The target is a bacterial 8-oxo-dGTP diphosphatase: MSENRLDFIPLLRSDTLQVVACVIERDGEFLITKRLKTSHLGHCWEFPGGKLEAGESLATCAIRECREEIAVEVKPLRLLQEVFHAYPEKNVQLYFVLCELVSGTPQAVECADWRWVQPAQLSHYEFPEADKGIIESLRRTL

The starting binder is an antibody Fv, with each chain numbered sequentially: VH: EVQLVESGGGLVQPGGSLRLSCAASGFDISSYALHWVRKAPGKGLEWVARIRQSKDVQRYADSVKGRFTISADTSKNTAYLQMNSLRAEDTAVYYCSRYDYTENYIREYWGQGTLVTVSS VL: DIQMTQSPSSLSASVGDRVTITCRASQDIGNFLAWYQEKPGKAPKLLIYSADNLASGVPSRFSGSRSGTDFTLTISSLQPEDFATYYCQQQYGKIYTFGQGTKVEIK

This is the structural model for those sequences.
Amino acid sequence: MSENRLDFIPLLRSDTLQVVACVIERDGEFLITKRLKTSHLGHCWEFPGGKLEAGESLATCAIRECREEIAVEVKPLRLLQEVFHAYPEKNVQLYFVLCELVSGTPQAVECADWRWVQPAQLSHYEFPEADKGIIESLRRTL
Amino acid sequence: EVQLVESGGGLVQPGGSLRLSCAASGFDISSYALHWVRKAPGKGLEWVARIRQSKDVQRYADSVKGRFTISADTSKNTAYLQMNSLRAEDTAVYYCSRYDYTENYIREYWGQGTLVTVSS
Amino acid sequence: DIQMTQSPSSLSASVGDRVTITCRASQDIGNFLAWYQEKPGKAPKLLIYSADNLASGVPSRFSGSRSGTDFTLTISSLQPEDFATYYCQQQYGKIYTFGQGTKVEIK
């Protein structure tokens, strides 16, 4: 995929959330976080990330969200996948961004739990429907 | 331009309550972590609380946990610090702040502070 | 809880002096360490973020460094406007923690 996509700044729209999900890799494992019970999809696991703000690129959002949610510094490498998912309340446009861990040990700052997971074991965790495509892709690139 | 304005400080008796406000302009407060930091007379800086409304996250220093509640009203673009069971050691200037870490620029935004005095 | 042990608690220096202030974290916090300058009646001012990066608009005489859990703020040539109290703050995890501060006074 093109690295120029990391500088992409999505237009914010009232009917669609723009969200970055960070696929953080270290030593062949991926970092996943567990949602807080009070969130919409509580108890599910997901990739660290969050809503883009006005004027943010995918890269800037990835760096900010990883620092705020799990206290790690990452280097965004490339866009892996874009997924549009319609929810009854609001549509979501997801951007899955591959990231390299630069520094920090994960802390559950804005999540309930975290784990480093081997690709083959990703299927053992419950993920939202919107994440199932990227999960299958990561499991197959062994 | 990003601005933060604190209000609601004043004189209160021990055991009393106050609600501080942090009115924000130039950004949507729901999307950023906002912090309260205080400076007591003759003492150092103390971090008090943070909120990330979009993630439904609130965190507190041990010294205020159970007594203070941080919240936000996104329709008014304002964060609040509800302070209950106030003690003399809560006397301080209270600052609201936003940390802005981006790839190319680092900026912080601070309000002017609001004084809380807890005294009989 | 992550404790930040800051030293010295105060120092006296002359304009032009090189000033060094240290903080030690009670555990590994990576680079998640900031340095602040505080003057009476003013909000704290960020000097250094992520241990060794100069914040926007801060003079280049300020610098930060890290060795393991030891962090250092250096002012290479003290200026009259630098007489203030300096704090480190760890920004690693749920609760942020300030050091107790270092007051820099004119000699």

The heavy chain faces an acidic patch of the target (E53, E65, E68, E69, E110), bordered by K51, R64 and R67. The light chain reaches R67, A71 and the loop around Q107. All structures and outcomes here are computed and may not reflect real binding. Each variant is compared with the parent, the best design so far.

## Heavy 50 and light 94

Is the heavy R50->P / light K94->I variant predicted to bind more strongly? No, it appears to bind far more weakly, and the model cannot place it reliably. In the parent, heavy R50 forms a salt bridge with target E110, while light K94 only grazes A108 and V109. Proline removes that bridge and may distort CDR-H2, though either edit could be responsible.

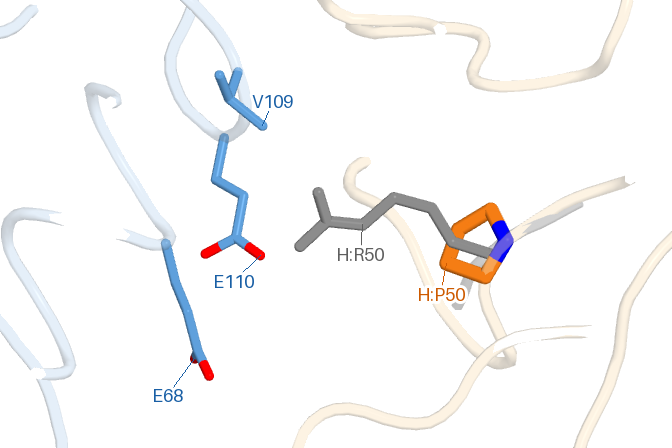
Heavy R50->P overlaid on the parent's pose near E68, V109 and E110, with the old side chain gray, the new one orange and target residues blue. These views use one predicted model apiece and draw its polar contacts as dashes; some don't hold up in repeat predictions, and the text doesn't count them.

## Heavy 59

Is heavy R59->K expected to enhance affinity, reduce it or leave it unchanged? It enhances predicted affinity and gives the new parent. The local contact doesn't explain why: arginine hydrogen-bonds to the backbone of target V109, which lysine merely brushes. The gain may come from elsewhere, as heavy R50 and R52 engage E68 and heavy S30 bonds to K51.

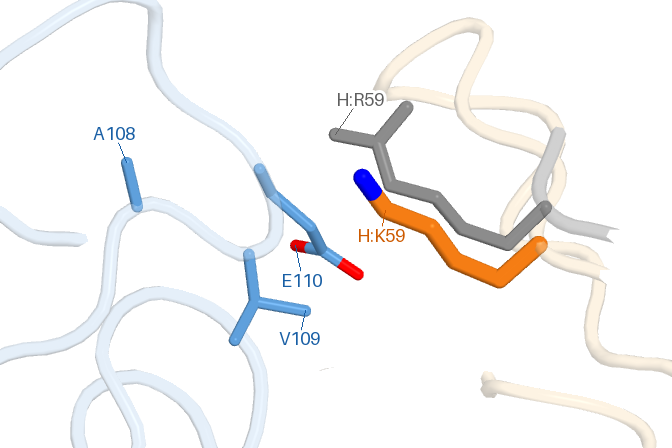
Heavy R59->K beside target A108, V109 and E110.

## Heavy 31 and 103

Does heavy S31->E / E103->K weaken or strengthen predicted binding? It weakens it greatly, leaving no dependable pose. Heavy S31 hydrogen-bonds to target E53, and heavy E103 rests on A59. A glutamate at 31 would plausibly repel E53, but the charge reversal at 103 may also contribute.

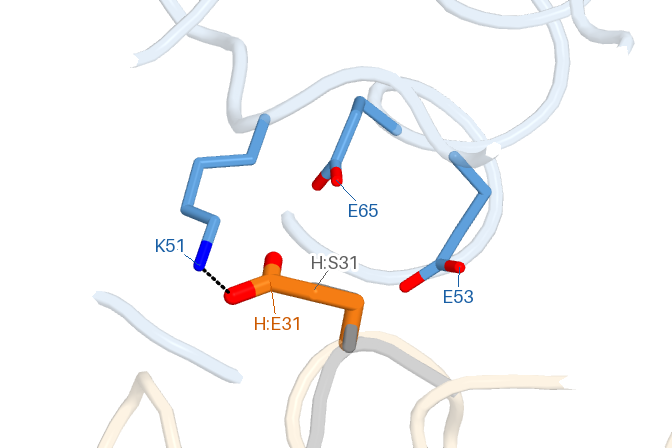
Heavy S31->E near target K51, E53 and E65.

## Heavy 31

Is the heavy S31->T variant predicted to bind more strongly? No, it appears comparable, so the parent stays. Threonine keeps serine's hydroxyl and its hydrogen bond to target E53, as well as the backbone bond to R64. Its packing moves from E53 to K51, apparently an even trade.

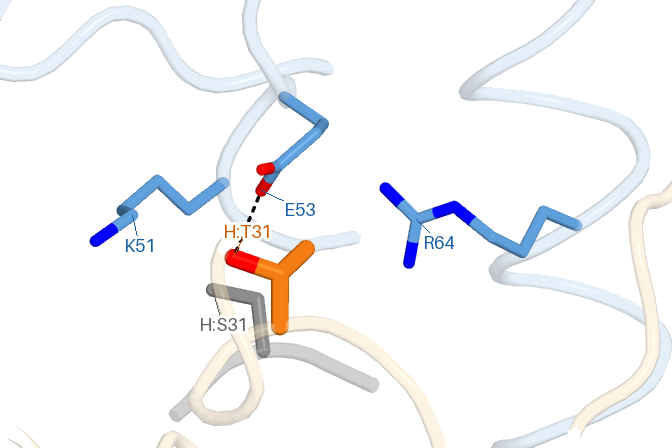
Heavy S31->T among target K51, E53 and R64.

## Heavy 52 and light 92

How does heavy R52->G / light Y92->Q affect predicted affinity? It reduces it sharply, and no convincing complex emerges. Heavy R52 forms salt bridges with target E65 and E110, while light Y92 lies against T105 and Q107. Losing the charge, the aromatic ring or both could explain the drop.

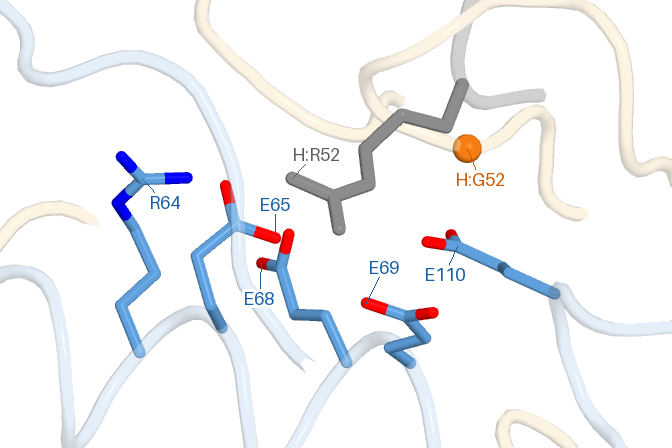
Heavy R52->G overlaid on the parent's pose, with target R64, E65, E68, E69 and E110.

## Heavy 52 and 55

Does heavy R52->K / K55->T weaken or strengthen modelled binding? It weakens it severely, and the pose becomes uncertain. Position 52 stays positive, but heavy K55 pairs with target E65 and E69 and bonds to the backbone of G49. Short, neutral threonine is unlikely to replace those contacts, making it the likelier cause.

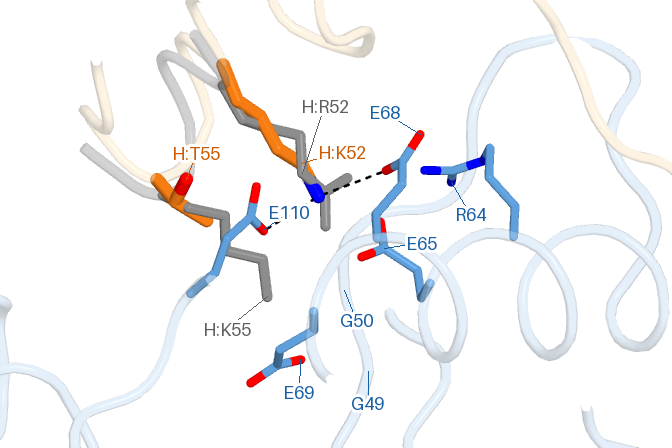
Heavy R52->K / K55->T near target G49, E65, E68, E69 and E110.

## Heavy 52 and 59

Is the heavy R52->K / K59->R variant predicted to bind more strongly? Yes, it appears to, and it becomes the parent. Heavy K52 keeps the salt bridges to target E65 and E110 and adds one to E68, while heavy R59 regains its bond to V109. This design differs from the start only at 52, so lysine seems to suit that acidic cluster better than arginine.

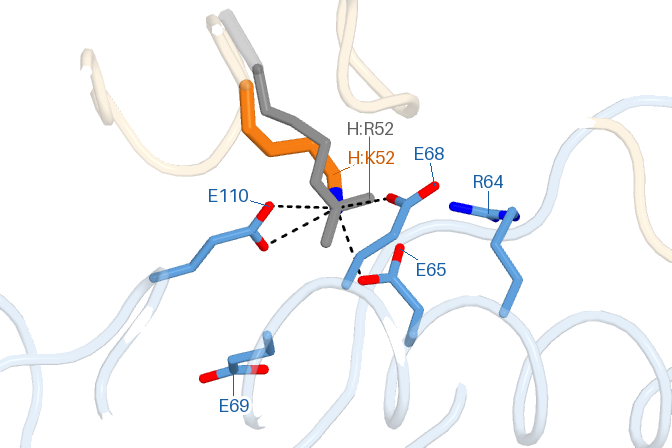
Heavy R52->K among target R64, E65, E68, E69 and E110.

## Heavy 28 and 31

Is heavy D28->E / S31->E expected to raise affinity, lower it or neither? It lowers predicted affinity substantially. Heavy 28 loses its salt bridge to target K51, and heavy 31 loses its hydrogen bonds to E53 and R64. Both variants carrying glutamate at 31 fare poorly, consistent with repulsion from E53, although neither isolates that edit.

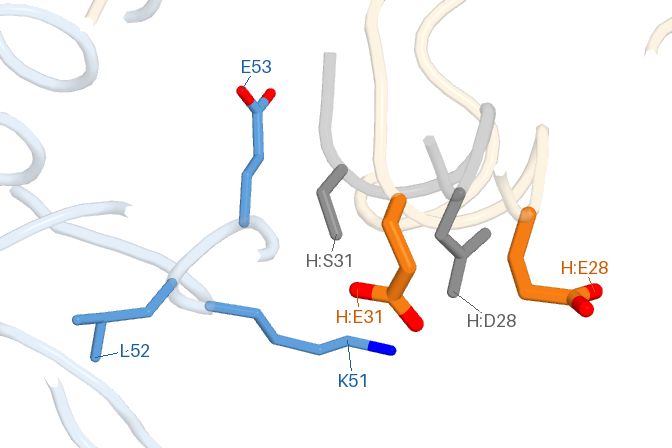
Heavy D28->E / S31->E beside target K51, L52 and E53.

## Heavy 28 and light 30

Does heavy D28->S / light G30->S weaken or strengthen predicted binding? It strengthens it, and both edits carry forward. Serine at heavy 28 gives up the bridge to target K51 but removes a negative charge beside E53, which gains hydrogen bonds from heavy S30 and S31. Light S30 only skims G104. Relieved repulsion is plausible, but the credit cannot be divided.

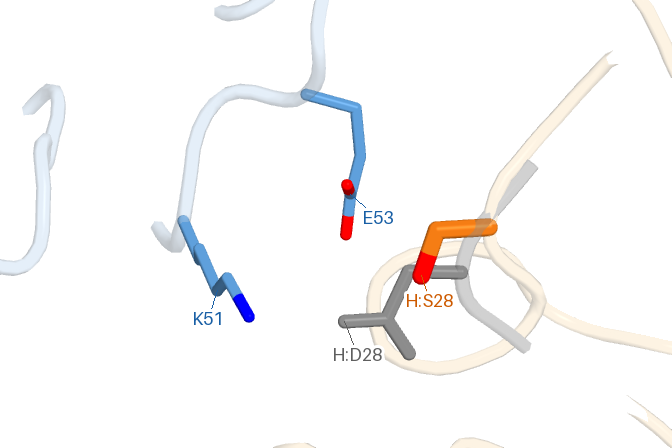
Heavy D28->S near target K51 and E53.

## Heavy 56 and light 92

Is the heavy D56->Y / light Y92->F variant predicted to bind more strongly? No, it appears to bind more weakly. Heavy 56 goes from grazing target K37 to leaning on T38 and S39. Light F92 still touches Q107 but lacks the hydroxyl that bonded to it. The pose shifts and CDR-H1 loses hydrogen bonds to E53, which could stem from either edit.

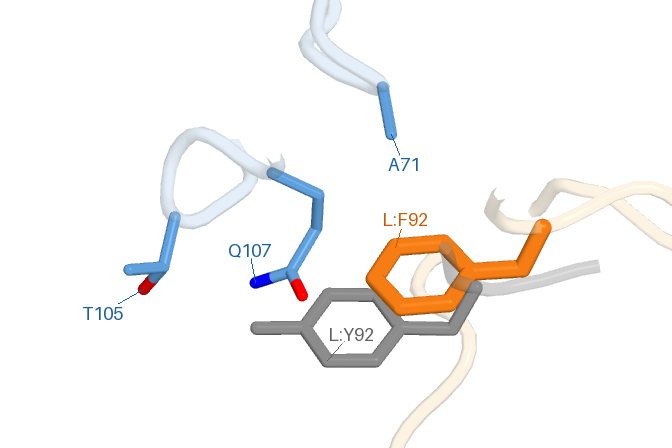
Light Y92->F beside target A71, T105 and Q107.

## Heavy 31 and 99

What does heavy S31->T / Y99->F do to predicted affinity? It enhances it, making this variant the parent. Heavy T31 keeps the side-chain bond to target E53, and position 99 makes no lasting target contact with either ring. Threonine alone was neutral in an earlier parent, so these contacts don't explain the gain. The effect may be indirect, since heavy S54 now packs against K51 and heavy V57 against L36.

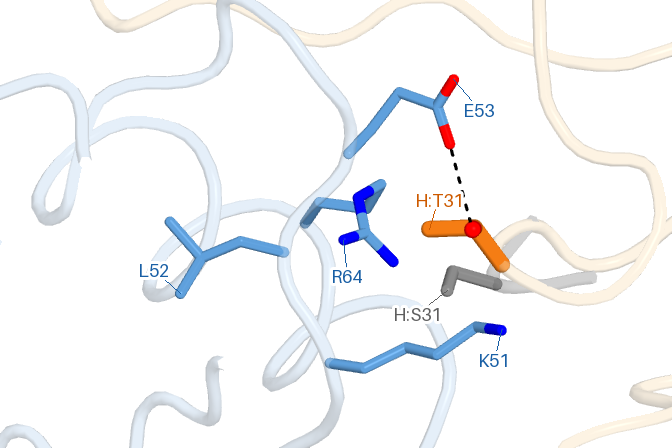
Heavy S31->T with target K51, L52, E53 and R64.

## Heavy 32 and light 50

Does heavy Y32->R / light S50->E weaken or strengthen modelled binding? It weakens it. Heavy Y32 lies against target E53 and R64; arginine adds salt bridges to E53 and E56 but brings positive charge near R64. Light E50 turns serine's hydrogen bond with R67 into a salt bridge but sits near E73. On this mixed surface, repulsion may outweigh the new pairings.

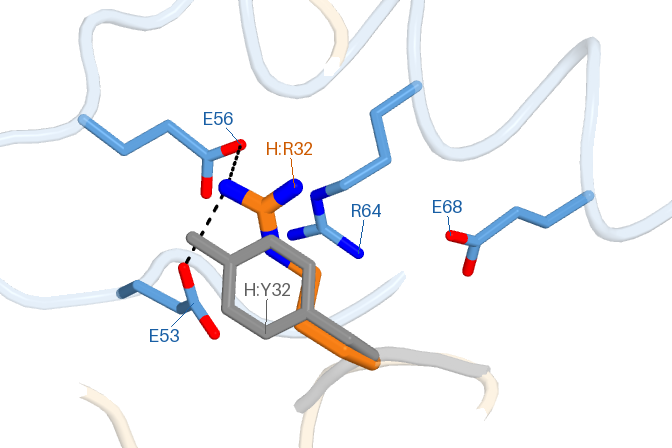
Heavy Y32->R among target E53, E56, R64 and E68.

## Heavy 103

Is the heavy E103->P variant predicted to bind more strongly? No, it appears about the same and is not kept. Glutamate rests on target A59 and I63, whereas proline rests on T60 in the same helix. This CDR-H3 position seems to supply packing that needs no negative charge.

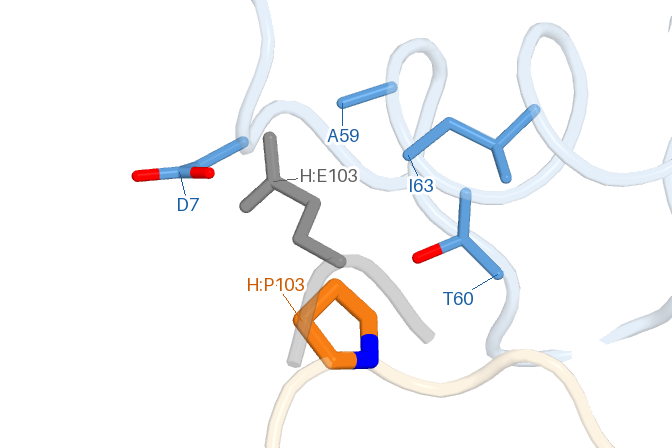
Heavy E103->P near target D7, A59, T60 and I63.

## Light 93

Is light G93->R expected to enhance or reduce affinity, or have no effect? It reduces predicted affinity greatly. Glycine scarcely reaches target V109, and arginine adds a hydrogen bond to Q107. However, packing against K51, L36 and G104 is lost elsewhere, suggesting that CDR-L3 needs glycine's small size or backbone freedom.

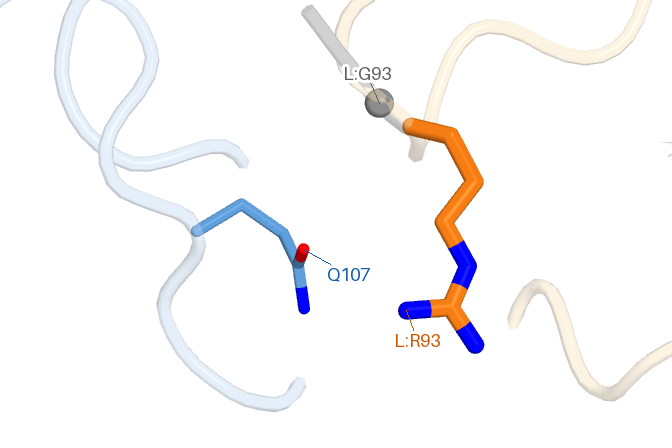
Light G93->R beside target Q107.

## The resulting design

The best design carries heavy D28->S / S31->T / R52->K / Y99->F and light G30->S. It has a confidently modelled interface and is predicted to bind far more strongly than the start.

Its sequence is: VH: EVQLVESGGGLVQPGGSLRLSCAASGFSISTYALHWVRKAPGKGLEWVARIKQSKDVQRYADSVKGRFTISADTSKNTAYLQMNSLRAEDTAVYYCSRFDYTENYIREYWGQGTLVTVSS VL: DIQMTQSPSSLSASVGDRVTITCRASQDISNFLAWYQEKPGKAPKLLIYSADNLASGVPSRFSGSRSGTDFTLTISSLQPEDFATYYCQQQYGKIYTFGQGTKVEIK

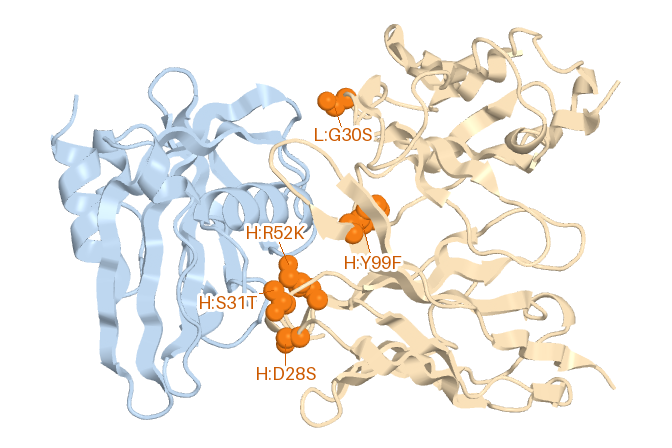
The final complex, with the target pale blue, the binder pale orange and side chains that differ from the start as orange spheres.

The predictions favor long, positive side chains in CDR-H2: lysines at heavy 52 and 55 together engage target E65, E68, E69 and E110. Near E53, they favor small, neutral hydroxyl residues at heavy 28, 30 and 31. Aromatic rings at heavy 32 and 101 cover target R64, and light Y92 offers Q107 both a ring and a hydroxyl. Heavy 103 is more forgiving, accepting glutamate or proline.

They disfavor glutamate at heavy 31, loss of positive charge at heavy 50, 52 or 55, and new charges beside like-charged target residues, though this evidence comes from paired edits. Light 93 is best left as glycine, where an extra hydrogen bond from arginine appears to cost far more than it gains.